An antibody binding this site on the SCP orthologue domain-containing protein from Actinomycetaceae faced a mixed surface: acidic and basic side chains lay among small nonpolar patches, spread over helices and loops. The problem was to pair the charges and cover the patches at once. Every structure and outcome here was computed, and none was measured.

Target: MPGTIESHQAMPLLARAAAGETLEADQARTAARFALRELAQRHPGRSVEVRVPFAGAVQILPGPSHRRGTPPNVVEMAIGVFVDLCVGRSTWDEAVAAGEVSASGVRASLSGLVPLYGDAILARWR

Starting antibody Fv: VH: EVQLQQSGAEIVRSGASVKLSCAASGFTFSIELMHWVKQRPEQGLEWIGWIDPSLGITAYAPKFQGKATMTADTSSNTAYLQLSRLTSEDTAVYFCNGHYSKSRDEYFDYWGQGTTLTVSS VL: DVLMTQTPLSLPVSLGDQASISCRSSQSALELRGGSLLEWYLQKPGQSPKLLIYKASKRSSGVPDRFSGSGSGTDFTLKISRVEAEDLGVYYCFQPSKFIDTFGGGTKLEIK

Structure prediction before any mutation:
């Protein structure tokens, strides 16, 4: 499978998570860190901050970022929750209903932005 | 509403190159794979390859390695197929086909309308 | 390379008949989330192909329940319980693999 060194490290982990495997902490962090970067690359901007403790944080989406240096919209979730959203094992609405995400602000939503990876590509990395 | 709009019909001389386009509209570009498919007159579907625009990776059928080059521009939501050293064997309709996963249980499959390429001697 | 053998090449029917189309692959289909990655498409004359079935057995949105897919591994079947005029055209199976994706040769469903 062609790809970057980073994709060769992360994509097999994401595929295992999609299949329902619980990843070890280091592996989950590697997958989450890669997916966070991908999310920001697909949706550049500074209107929403996405925080995944121990994996990192990114800013996404165009639009007003009122007040300098203070993002008006923040979402935060655990690594496992974020990875599950990225590979489509759960939906944004399910994660919100389960109390698994902390969202502050009227635009603090990943609805329509996740999953990042579908079965066609994930199955190729198993 | 998602649509894949392909560029118009082309008539091109043997030995030349051509670049076909497939523009996605009605969504932000999130199709995980874009496929290109060849269909000669009165023939079946022939897979050319796929491109993952986000990961920047491609795969080609062996017959099309060296013949076809797939690229994508995520800022314009457009995928491209370049065909080089054209011969009469390249006369065909070329389709783009894209997949879109909105959630774990939602699977959408979109086809462009096809671009007719005619290679003249 | 993956070889896909699709049978029959031509399937003449009367309206209301059951129809059955087979695909056999030289390589096992990829699997994820309990589904084999194999798709069925219908192409009507002058049109682009349309997805009918994905993951071997799941109907795409808007596809009538008279269409059903089954199989796993290397052998897959598409069935139409009662053929209607709108079902006429050429059917293709399609199998993703790690590198090379492959269409079957097609089955023309046509009136006797």
């Amino acid at each position: 499978m062609p790809g970057t060194i980073e994709s060769h490290q992360a994509m097999p982990l994401l595929a295992r998570a999609a299949a329902g495997e619980t990843l070890e902490a280091d592996q989950a962090r590697t997958a989450a860190r890669f997916a966070l970067r991908e999310l920001a690359q697909r949706h550049p901007g500074r209107s929403v901050e996405v925080r995944v403790p121990f994996a990192g944080a990114v800013q996404i989406l165009p639009g007003p970022s009122h007040r300098r240096g203070t993002p008006p919209n923040v979402v935060e979730m655990a690594i496992g929750v974020f990875v599950d959203l990225c590979v489509g094992r759960s939906t944004w609405d399910e994660a919100v209903a389960a109390g698994e995400v902390s969202a502050s602000g009227v635009r603090a939503s990943l609805s329509g932005l996740v999953p990042l990876y579908g079965d066609a590509i994930l199955a190729r990395w198993r | 509403e998602v649509q894949l709009q392909q560029s118009g019909a082309e008539i091109v001389r043997s030995g030349a190159s051509v670049k076909l386009s497939c523009a996605a509209s009605g969504f932000t570009f999130s199709i995980e794979l874009m496929h290109w498919v060849k269909q000669r007159p009165e023939q079946g579907l022939e897979w050319i390859g796929w491109i993952d625009p986000s990961l920047g990776i491609t795969a080609y059928a062996p017959k099309f390695q060296g013949k076809a080059t797939m690229t994508a521009d995520t800022s314009s939501n457009t995928a491209y197929l370049q065909l080089s050293r054209l011969t009469s064997e390249d006369t065909a309709v070329y389709f783009c086909n894209g997949h879109y996963s909105k959630s774990r249980d939602e699977y959408f499959d979109y086809w462009g309308q096809g671009t007719t390429l005619t290679v003249s001697s | 390379d993956v070889l896909m053998t699709q049978t029959p090449l031509s399937l003449p029917v009367s309206l209301g008949d059951q129809a059955s189309i087979s695909c056999r692959s030289s390589q096992s289909a990829l699997e994820l989330r309990g589904g084999s990655l194999l798709e069925w498409y219908l192409q009507k004359p002058g049109q682009s192909p349309k997805l009918l079935i994905y993951k071997a057995s799941k109907r795409s949105s808007g596809v009538p329940d008279r269409f059903s897919g089954s199989g796993s591994g290397t052998d897959f079947t598409l069935k139409i319980s009662r053929v209607e005029a709108e079902d006429l055209g050429v059917y293709y199976c399609f199998q993703p693999s790690k590198f090379i994706d492959t269409f079957g040769g097609g089955t023309k469903l046509e009136i006797k």

Residues are numbered sequentially along each chain. Each mutant was compared with the parent, the best design up to that point.

## Light E31 and K55

Light E31->Q with light K55->R underperformed in silico. The backbone of light E31 had hydrogen-bonded to target R126, whereas glutamine made no steady contact. Light R55 kept the lysine's salt bridge to target D119 but lost its packing there, and light L32 slipped away from target L122 and R126. Either mutation could have been responsible.

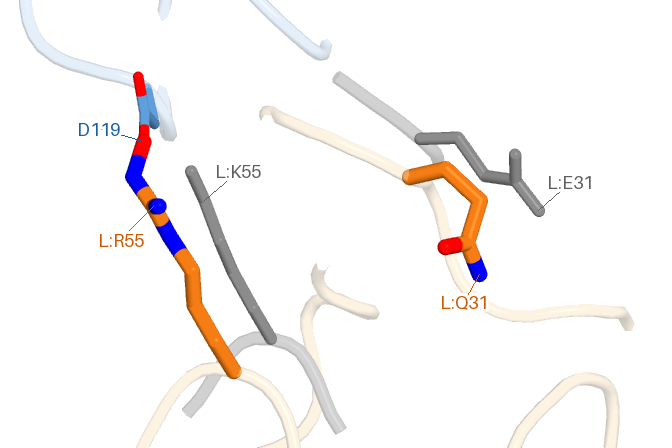
Light K55->R and E31->Q with target D119, showing old side chains in gray, new ones in orange and the target in blue. Each close-up shows one of several predicted models, with close polar atoms joined by dashes; the text follows the consensus of the predictions, so the two can differ.

## Heavy D109

Heavy D109->T ranked better and became the parent. Neither residue at this CDR-H3 position touched the target steadily, so the contacts did not explain the gain.

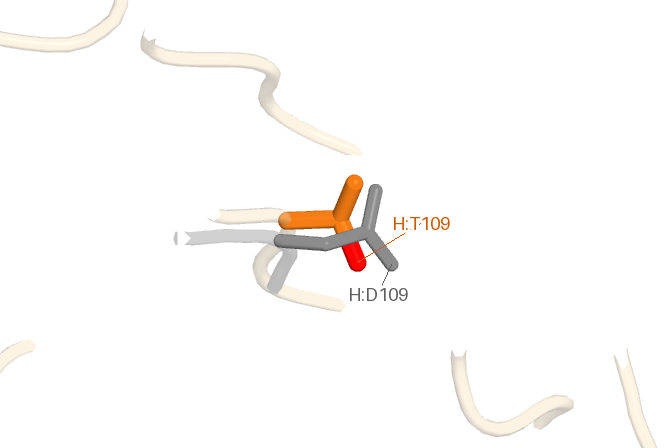
Heavy D109->T, with the old binder laid onto the new pose and no target residue close enough to draw.

## Heavy H35

Predicted affinity was lower with heavy H35->D. The CDR-H1 histidine had only grazed target R124. An aspartate might have paired with that arginine, but it made no lasting contact, perhaps leaving its charge uncompensated.

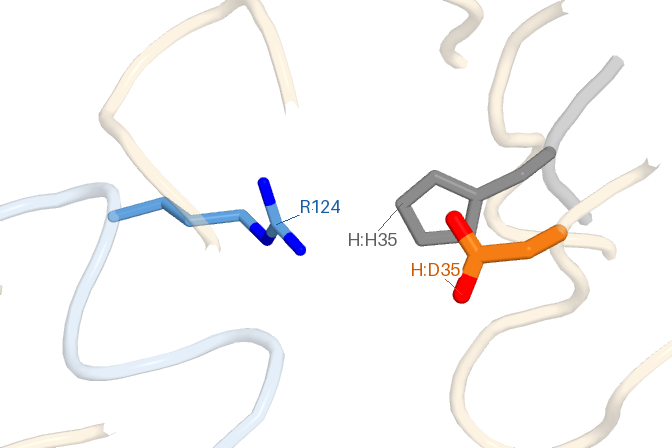
Heavy H35->D with target R124.

## Heavy E32, L55 and R104

Combining heavy E32->M, L55->M and R104->G gave a far poorer predicted binder, with no reliable placement on the target. In the parent, heavy E32 had hydrogen-bonded to the backbone of target G118, heavy L55 had rested against target M11, F34 and E38, and heavy R104 had formed a salt bridge with target E94. Methionine and glycine could not supply those polar links, though no single mutation could be blamed.

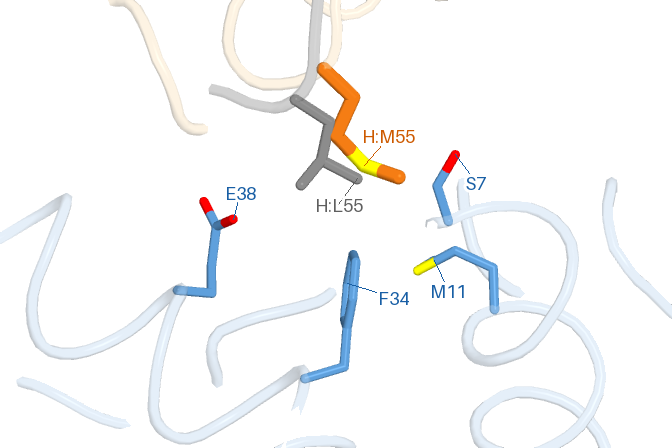
Heavy L55->M with target S7, M11, F34 and E38.

## Heavy E32, light R33 and S97

The mutant carrying heavy E32->I, light R33->F and light S97->W ranked worse. Light R33 had reached from CDR-L1 to form a salt bridge with target D119 and a hydrogen bond to the backbone of target V87. Phenylalanine merely lay against target A18 and D119. Heavy I32 lost hold of target G118, light W97 lost the backbone hydrogen bond to target R124, and the pose shifted. Trading polar links for nonpolar bulk appeared to be a poor exchange.

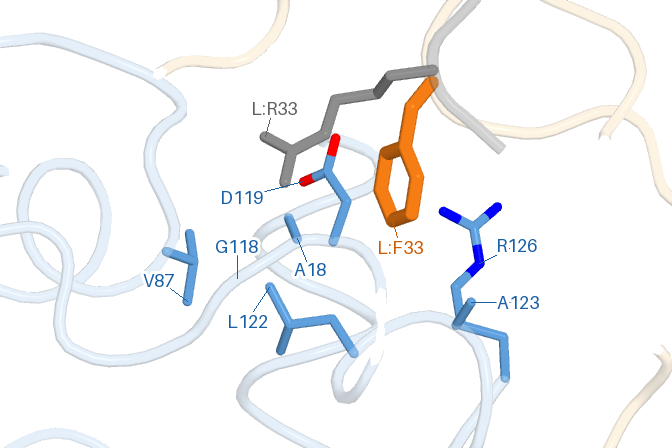
Light R33->F with target A18, V87, D119 and nearby residues.

## Heavy E32, light R33 and D101

Heavy E32->K, light R33->N and light D101->W were together expected to reduce affinity sharply, and the binding mode became uncertain. The mutations reversed the charge beside target G118 and removed the charged partners of target D119 and R124, the latter supplied by light D101 in CDR-L3. Their separate costs were unresolved.

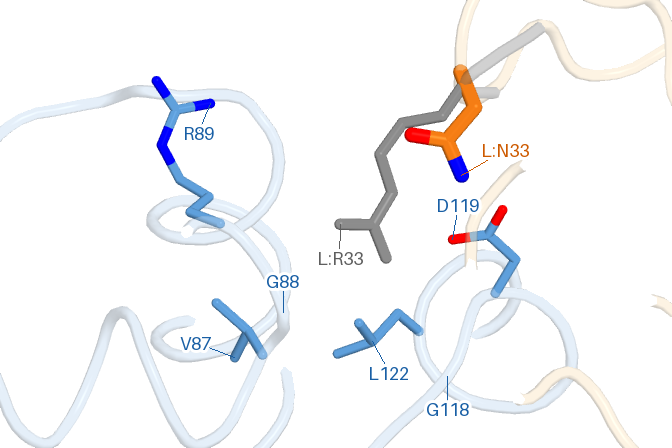
Light R33->N laid onto the earlier design's pose, with target V87, D119 and nearby residues.

## Light R33

On its own, light R33->S ranked far worse and yielded no dependable pose. Serine has neither the charge to pair with target D119 nor arginine's reach toward the backbone of target V87. This isolated the arginine's importance, and suggested that its loss had also hurt the two preceding mutants.

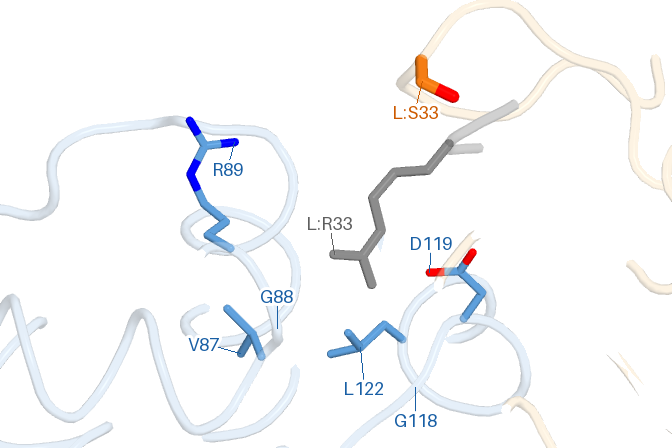
Light R33->S laid onto the earlier design's pose, with target V87, D119 and nearby residues.

## Heavy K102 and light S97

Predicted affinity fell with heavy K102->Q and light S97->Q. Despite lying near the like-charged target R42, the CDR-H3 lysine had hydrogen-bonded to the backbone of target L116 and leaned against L116 and Y117. Heavy Q102 only brushed target P115. Light Q97 kept its backbone bond to target R124, making the lysine's loss the likelier cause.

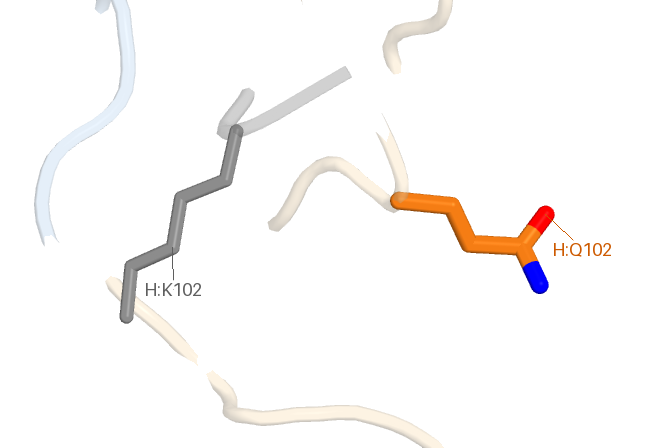
Heavy K102->Q, with the old binder laid onto the new pose and no target residue within drawing range.

## Heavy L55 and S101, light L30

Heavy L55->I, heavy S101->Q and light L30->E underperformed badly in silico, leaving the complex without a trustworthy model. Heavy L55 had covered target M11, F34 and E38, heavy S101 had hydrogen-bonded to the backbone of target D119 and A120, and light L30 had sat against target A123. Altered branching, extra length or a charge on a nonpolar patch could each have spoiled the fit.

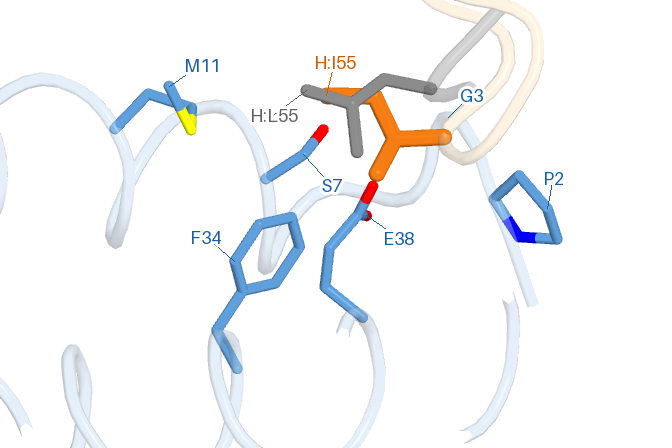
Heavy L55->I with target M11, F34, E38 and nearby residues.

## Heavy D52 and light L32

Heavy D52->Y with light L32->F outperformed the parent in silico, and both were carried forward. The CDR-H2 aspartate had scarcely met target I121. Tyrosine set its ring against target Y117 and I121 and hydrogen-bonded to target E38 and R42, suiting a spot both nonpolar and charged. Light L32 had touched target D119, A123 and R126; phenylalanine kept the first two and added A15, A18 and L122. Either ring, or both, could have brought the gain.

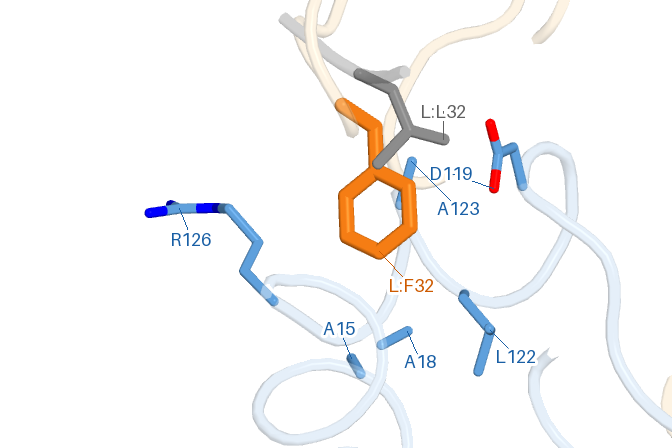
Light L32->F with target A15, A18, D119, L122, A123 and R126.

## Light R33 again

Light R33->D made a poorer predicted binder. The salt bridge to target D119 gave way to neighboring negative charges, and the contacts with target A18 and V87 disappeared. Farther off, heavy R104 lost its salt bridge to target E94. As with the other replacements, the missing long, positive side chain was a plausible cause.

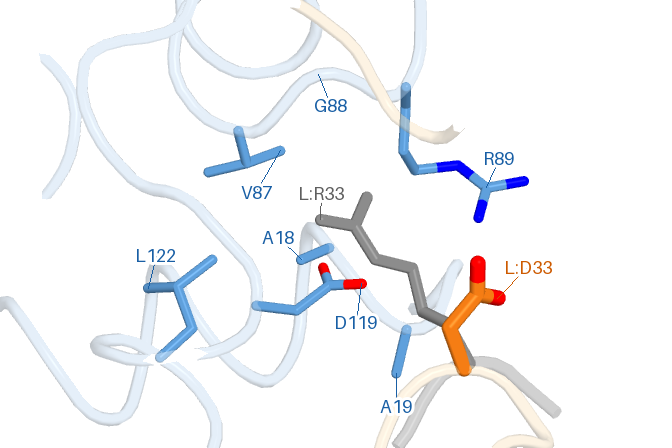
Light R33->D with target A18, V87, D119 and nearby residues.

## Heavy S101, light P96 and S97

Heavy S101->V, light P96->L and light S97->G were expected to enhance affinity, and this mutant became the parent. Heavy S101 had by then been only skimming the target, whereas valine nestled against the loop at target P115, Y117 and G118. Light P96 had grazed target R124, while leucine settled on target A120. Light G97 preserved the backbone bond to target R124. Closer nonpolar packing probably helped, even though heavy D105 moved near the like-charged target D119, but no mutation was tested alone.

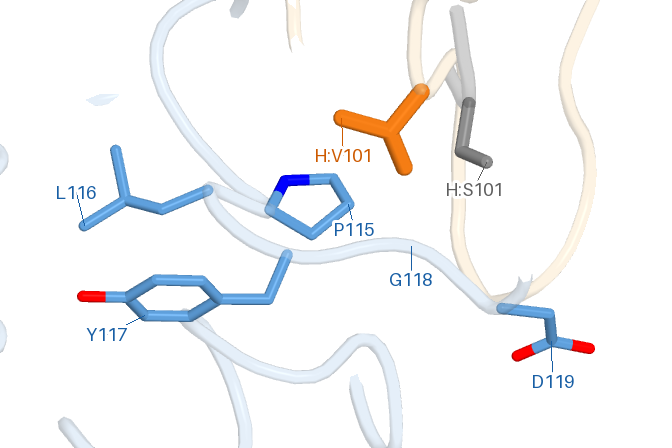
Heavy S101->V with target P115, L116, Y117, G118 and D119.

## Light G97

Light G97->Y ranked about the same, so glycine stayed. The hydrogen bond to target R124 survived, as it had with serine and glutamine. Because it came from the binder's backbone, the side chain apparently mattered little, although tryptophan had lost it in a shifted triple mutant.

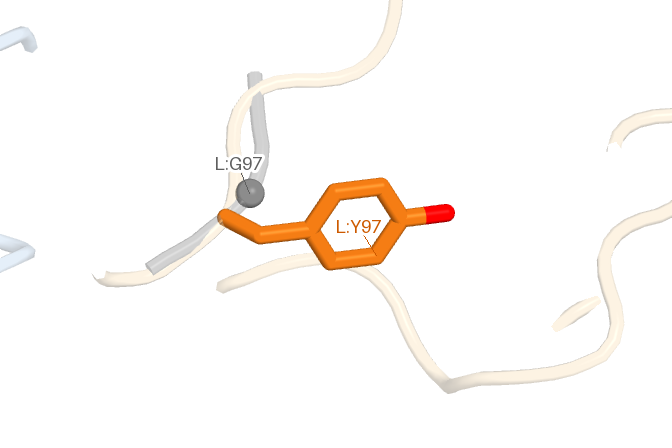
Light G97->Y, with no target residue near enough to draw.

## Light E31

With light E31->Y, predicted affinity was lower. Glutamate had only brushed target R126 in this parent, while tyrosine hydrogen-bonded to target D119 and lay against D119 and A123. However, light L30 lost target A123, and light F32 lost both D119 and A123. The new ring seemed to displace its neighbors' contacts.

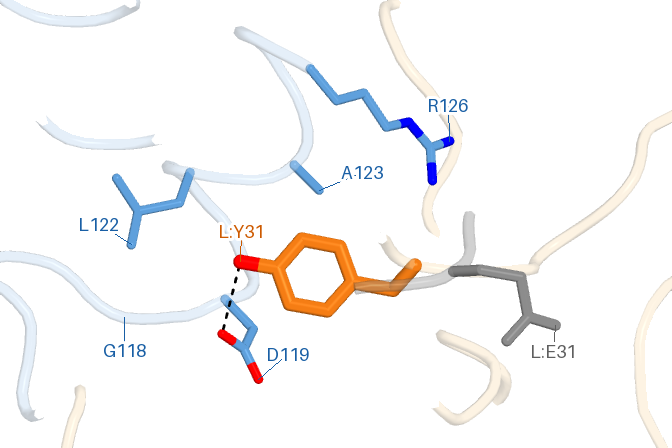
Light E31->Y with target G118, D119, L122, A123 and R126.

## What this target wants

The best design combined heavy D52->Y, S101->V and D109->T with light L32->F, P96->L and S97->G. It ranked far better than the start, with a confidently predicted interface.

Final Fv: VH: EVQLQQSGAEIVRSGASVKLSCAASGFTFSIELMHWVKQRPEQGLEWIGWIYPSLGITAYAPKFQGKATMTADTSSNTAYLQLSRLTSEDTAVYFCNGHYVKSRDEYFTYWGQGTTLTVSS VL: DVLMTQTPLSLPVSLGDQASISCRSSQSALEFRGGSLLEWYLQKPGQSPKLLIYKASKRSSGVPDRFSGSGSGTDFTLKISRVEAEDLGVYYCFQLGKFIDTFGGGTKLEIK

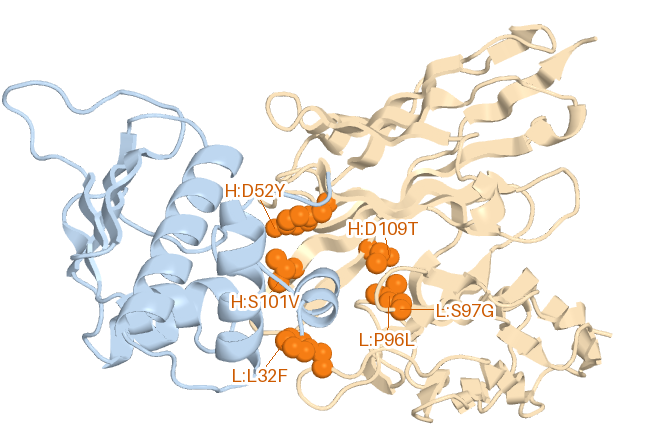
The final complex, with the target pale blue, the binder pale orange and side chains that differ from the start as orange spheres.

The predictions most clearly favored arginine at light 33, linking target D119 to the backbone of target V87. The best design also paired light K55 with target D119, light D101 with target R124 and heavy R104 with target E94, while heavy E32 bonded to the backbone of target G118. These were changed only in combinations, all of which ranked worse, as did those replacing heavy L55, heavy K102 or light L30.

Around these links, the predictions favored aromatic rings at heavy 52 and light 32, and aliphatic side chains at heavy 101 and light 96, each supported as part of a group. Threonine was preferred to aspartate at heavy 109, and light 97 accepted either glycine or tyrosine. They disfavored replacing light R33, putting aspartate at heavy 35, and adding a ring at light 31, where it appeared to compete with its neighbors for the same surface.